A surface that mixes lysines, arginines and carboxylates with small nonpolar patches poses a chemical problem: a binder must cover the patches while giving partners to the polar groups it shields from water. The target here is staphylobilin-producing heme oxygenase from Bacillales, and the binder is a 93-residue helical miniprotein. All structures and binding effects below are computed, not measured in a laboratory.

Target sequence: MFAIMRSITVTEGNSHQVVERFNQADILEEQPGFVDLNIMVKQTRKGEEEVVLLFRWESEEAWKNWEKSDDHVQGHRQKAGQPKPEYVVDSTNAKYDIKAIKTGTSNITKS

Starting binder: SEKDKAKLLEFIPQLIPIVNAVAKDKKDKDDLLNALNKAASDLRNGKITEDQASQILLDVFLHLIKVIEKNKAPEKYEDQAMEIATGIWTLFV

Each variant is compared with the parent sequence, the best design so far, and its mutations carry forward only if it ranks higher. Mutations always refer to the binder.

## Variant 1

Had the binder carried M82I+F92Q, would it be predicted to hold the target more firmly?

Yes, more firmly, and this becomes the parent sequence. In helix 4, I82 lies against target W63, K64 and E67, as methionine did. In the terminal loop, Q92 keeps the backbone hydrogen bond to target R6, touches A80 and adds hydrogen bonds to H76, which a phenyl ring cannot make. These may explain the gain, though neither mutation is tested alone.

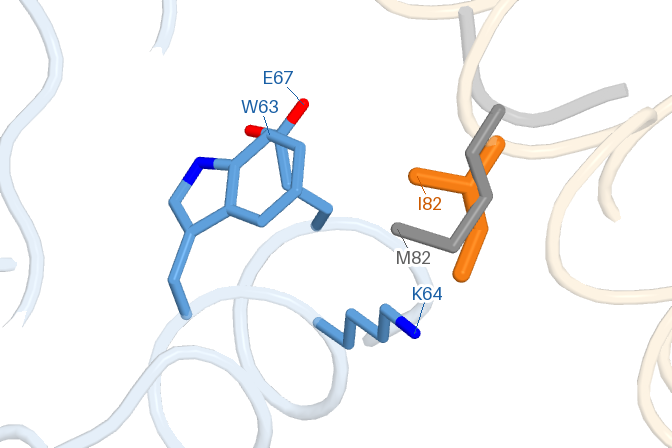
M82I beside target W63, K64 and E67, with the old side chain gray, the new one orange and target residues blue. Here and below, any dashes link polar atoms that lie close in one sampled model; some don't hold up in repeat predictions, and the text doesn't count them.

## Variant 2

Suppose someone swaps in T90S+Q92Y. Is that a predicted upgrade?

No, a downgrade. In helix 4, S90 keeps its backbone bonds but loses threonine's packing along target S91 to N93 and its hydrogen bond to N93. Y92 reaches target K84 but gives up the H76 bonds. Either loss could be responsible.

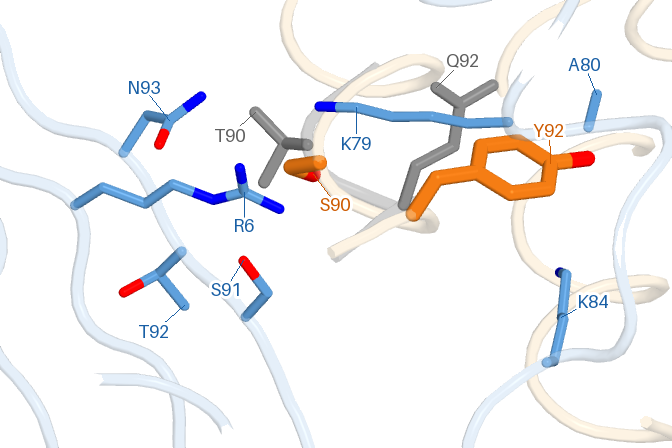
T90S+Q92Y with target R6, A80, K84, S91, T92 and N93.

## Variant 3

Gain, loss or no change from E83D?

No change is predicted. In helix 4, E83 only grazes target K95, whereas D83 forms a salt bridge with it. The pairing may only just repay the cost of taking both charges from water.

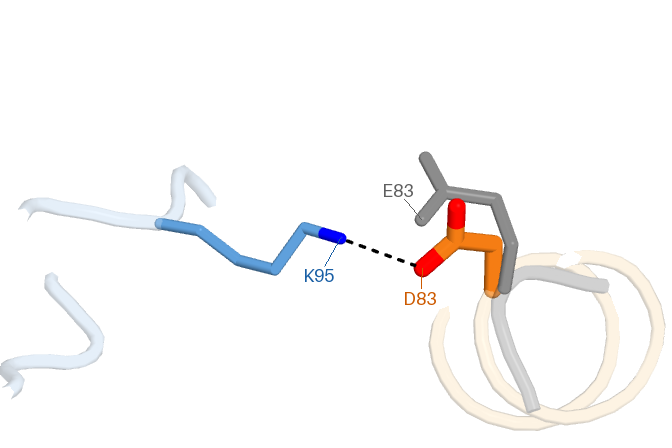
E83D beside target K95.

## Variant 4

With E78Q+Q92S, would the modelled grip be firmer?

No, less firm. In helix 4, Q78 reduces a salt bridge with target K68 to a neutral hydrogen bond. The short S92 loses target H76 and A80, keeping just the backbone bond to R6. Both mutations plausibly contribute.

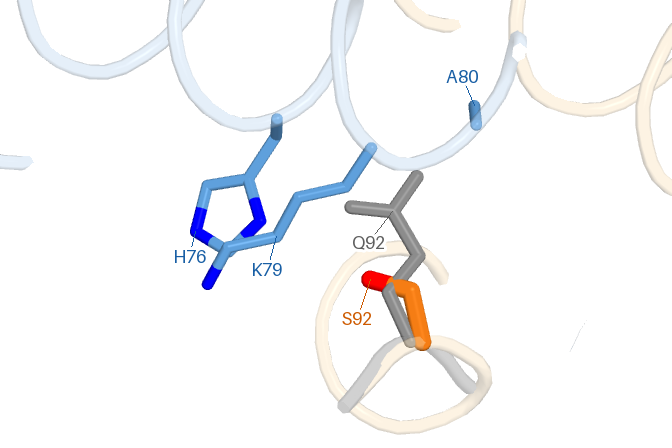
Q92S with target H76, K79 and A80.

## Variant 5

Would swapping in E83D+T86H upgrade binding?

No, it is a predicted downgrade. E83D alone is neutral, which points to T86H in helix 4. Histidine still bonds to target E67 and adds contacts with I4, W63 and N93, but binder T90 loses its packing against target S91 and T92. The larger ring may crowd its neighbor.

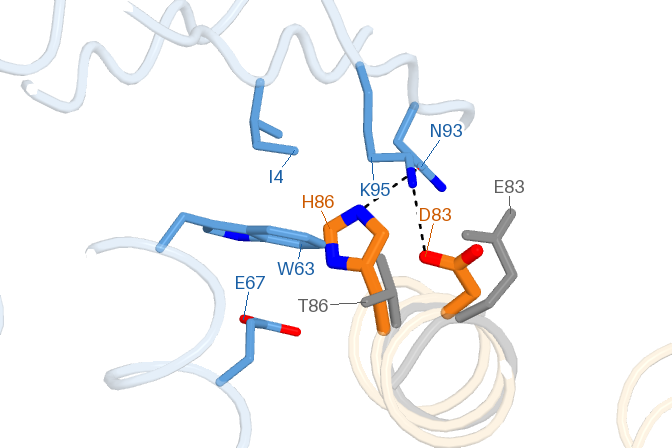
E83D+T86H with target I4, W63, E67, N93 and K95.

## Variant 6

Gain, loss or no change from L58Y+F61D?

A predicted loss. Both sit in helix 3. Y58 keeps target H76 and trades R77 for V73. F61 covered target K68 and V73, while D61 finds no lasting contact. Losing that nonpolar cover is a likely cause, although the pair leaves it unproven.

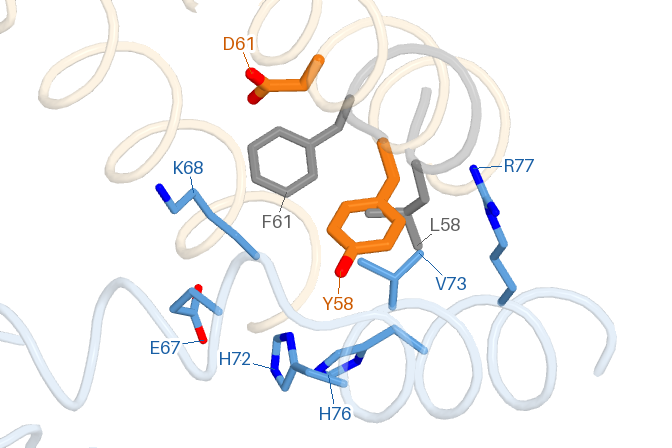
L58Y+F61D with target K68, V73, H76 and R77.

## Variant 7

Had the binder carried L62Y+W89S, would it be expected to hold on more firmly?

No, about as firmly as before. In helix 4, W89 bonded to target E67 and rested against E67, H72, V73 and H76, of which serine retains only H76. In helix 3, Y62 keeps target V73 and adds a hydrogen bond to D70. The effects may cancel, or both may be small.

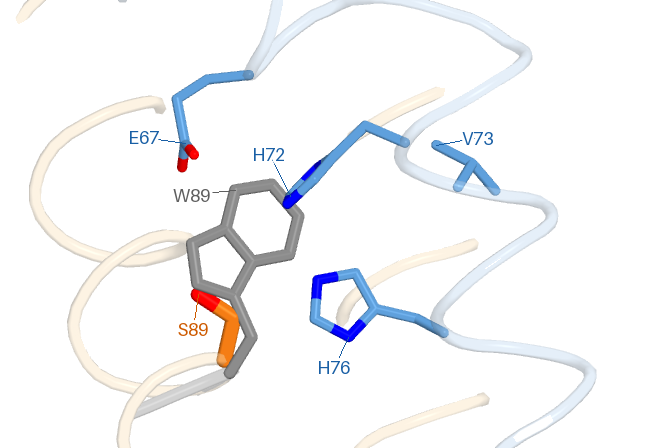
W89S with target E67, H72, V73 and H76.

## Variant 8

Suppose E69A+W89Y goes in. Is that an upgrade?

Yes, a large predicted upgrade, and the new parent sequence. Y89 covers the same target residues as tryptophan, with its hydrogen bond now going to the backbone of target E67. In helix 3, A69 drops a marginal contact with target K68. These modest changes do not explain so large a gain, and neither mutation can take sole credit.

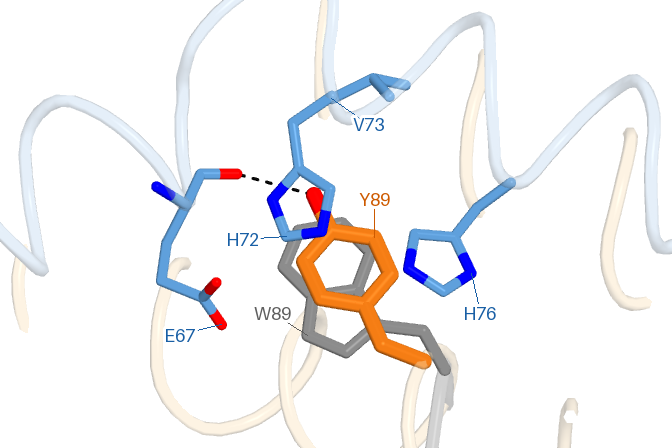
W89Y with target E67, H72, V73 and H76.

## Variant 9

Gain, loss or no change from D51G?

A predicted gain, so G51 joins the parent sequence. In helix 3, aspartate pressed against target A80, which glycine merely brushes. Removing a carboxylate from beside a methyl group may spare the cost of dehydrating an unpaired charge.

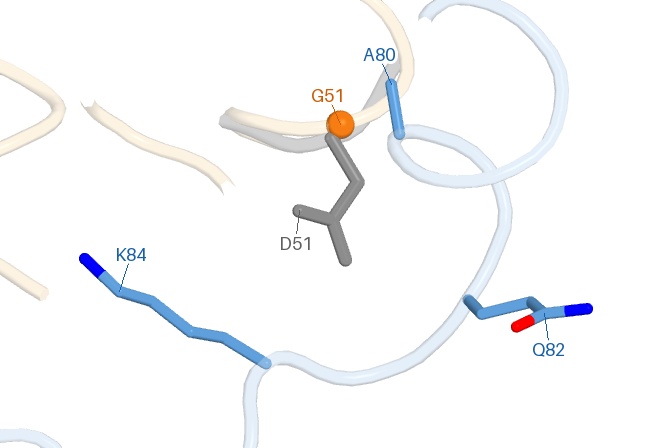
D51G with target A80, Q82 and K84.

## Variant 10

Would D59P+Y89F give a firmer computed hold?

No, a weaker one. P59 loses the salt bridge to target R77, and proline may also strain helix 3. F89 keeps the ring contacts but lacks the hydroxyl that bonded to the backbone of target E67. This pair alone cannot apportion the loss.

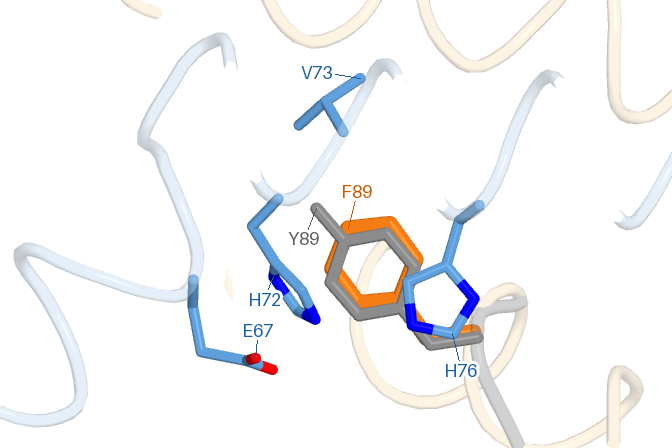
Y89F with target E67, H72, V73 and H76.

## Variant 11

Would swapping in L58F be an upgrade?

No, the prediction is more of a wash. Phenylalanine keeps leucine's contacts with target H76 and R77 and adds V73. Leucine apparently supplies the useful packing already.

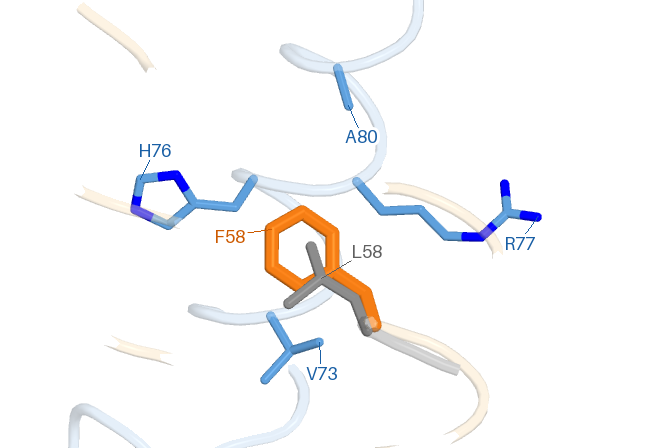
L58F with target V73, H76, R77 and A80.

## Variant 12

Gain, loss or no change from Q55H+D79G?

A computed loss. In helix 3, H55 still hydrogen-bonds to target R77, though no longer to its backbone. G79 forfeits the salt bridge with target K64 and may loosen helix 4. Either could matter.

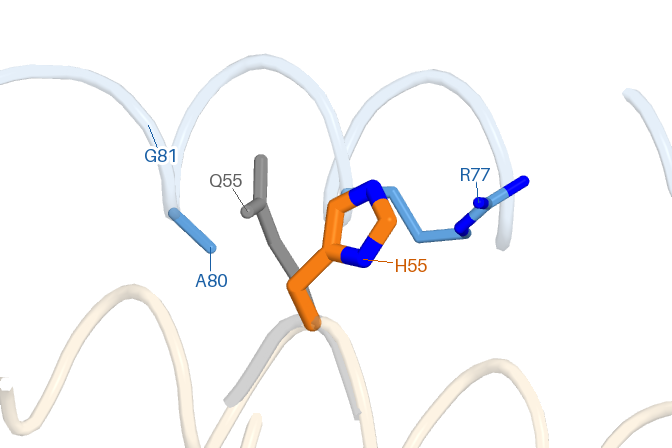
Q55H with target R77, A80 and G81.

## Variant 13

With F61Q, would the binder be predicted to hold on more firmly?

No, less firmly. The ring lay across target K68 and V73, while glutamine scarcely reaches V73. Together with variant 6, this suggests that the position needs a substantial nonpolar surface.

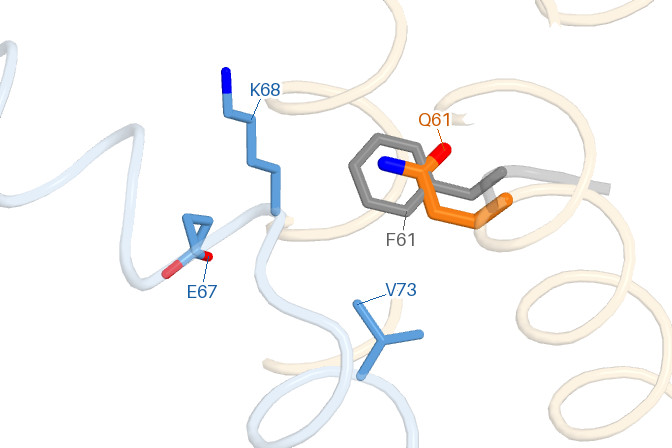
F61Q with target E67, K68 and V73.

## Variant 14

Suppose someone swaps in T90S+Q92K. Is binding upgraded?

No, it is downgraded in the model. S90 keeps the bond to target N93 this time but loses S91 and T92. K92 leaves target H76 for a backbone bond to Q82 and lies beside K79 and K84, where like charges may repel. The two effects are not separated.

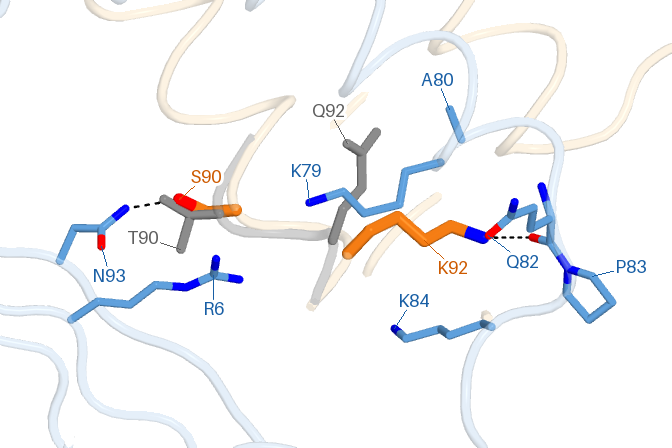
T90S+Q92K with target R6, K79, A80, Q82, K84 and N93.

## Variant 15

Gain, loss or no change from L62F+V93L?

No predicted change. F62 adds target D70, and the terminal L93 extends beyond target I8 and V88 to residues including V18, F22 and Y87. Binder Q92 meanwhile loses its bond to the backbone of target H76. The contacts leave unclear why the extra packing earns nothing.

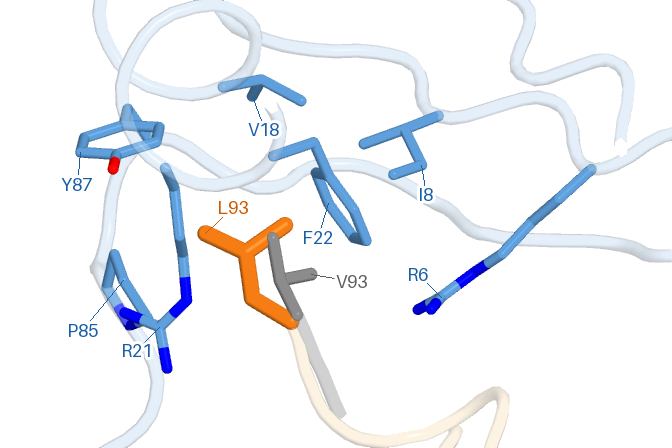
V93L with target I8, V18, R21, F22, P85 and Y87.

## Variant 16

Would Y89F alone make the modelled hold firmer?

No, about as firm as before. The ring stays against target E67, H72 and H76 without the hydrogen bond, so the hydroxyl seems dispensable. That makes D59P the likely cause of the loss in variant 10.

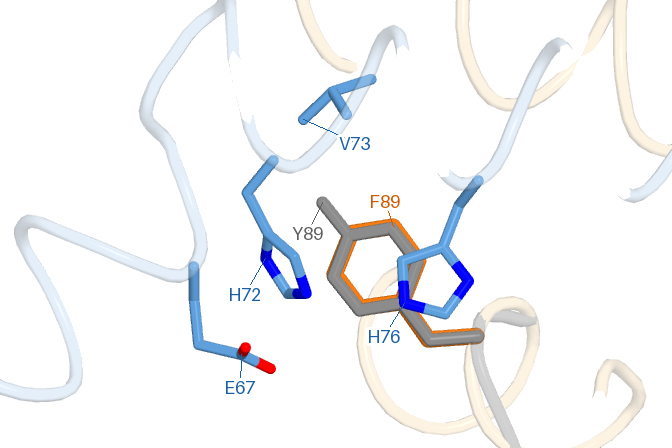
Y89F beside target E67, H72, V73 and H76.

## Variant 17

Is swapping in L58V an upgrade?

No, a predicted downgrade. Valine touches target V73 and R77 but misses H76, which both leucine and phenylalanine reach. Binder Y89 also loses its bond to target E67. Valine's shorter reach and poorer fit to helices are plausible causes.

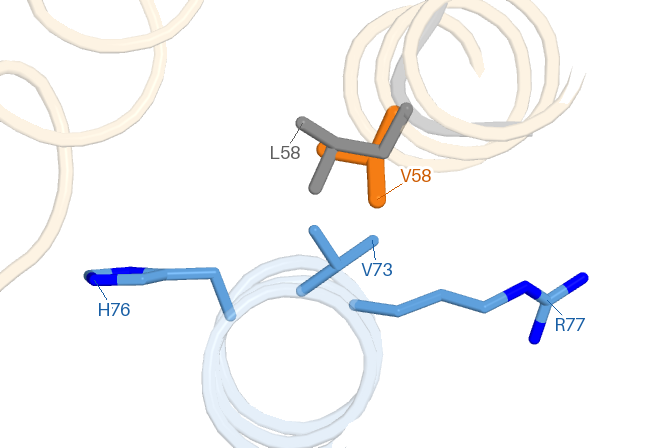
L58V with target V73, H76 and R77.

## What the target wants

The best design is variant 9, which carries D51G+E69A+M82I+W89Y+F92Q. It is predicted to bind far better than the start, with a confidently modelled interface.

Final binder: SEKDKAKLLEFIPQLIPIVNAVAKDKKDKDDLLNALNKAASDLRNGKITEGQASQILLDVFLHLIKVIAKNKAPEKYEDQAIEIATGIYTLQV

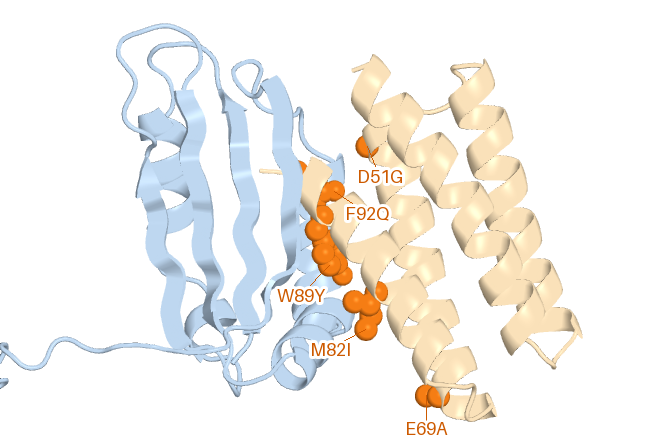
The final complex, with the target pale blue, the binder pale orange and side chains that differ from the start as orange spheres.

In binder helix 3, the predictions favor leucine or phenylalanine at 58 against target H76 and R77, phenylalanine at 61 over target K68 and V73, aspartate at 59 paired with target R77, and glycine over aspartate at 51.

In helix 4 and the tail, they favor tyrosine or phenylalanine at 89 and a compact threonine at 86. Paired mutations give less direct support to A69, I82, T90 along the target strand, Q92 bonded to target H76, and acids at 78 and 79 facing target K68 and K64.

The predictions disfavor polar residues at 61, valine at 58, and probably proline at 59 and histidine at 86. Extra bulk at 62 and 93, or another salt bridge at 83, brings no predicted benefit.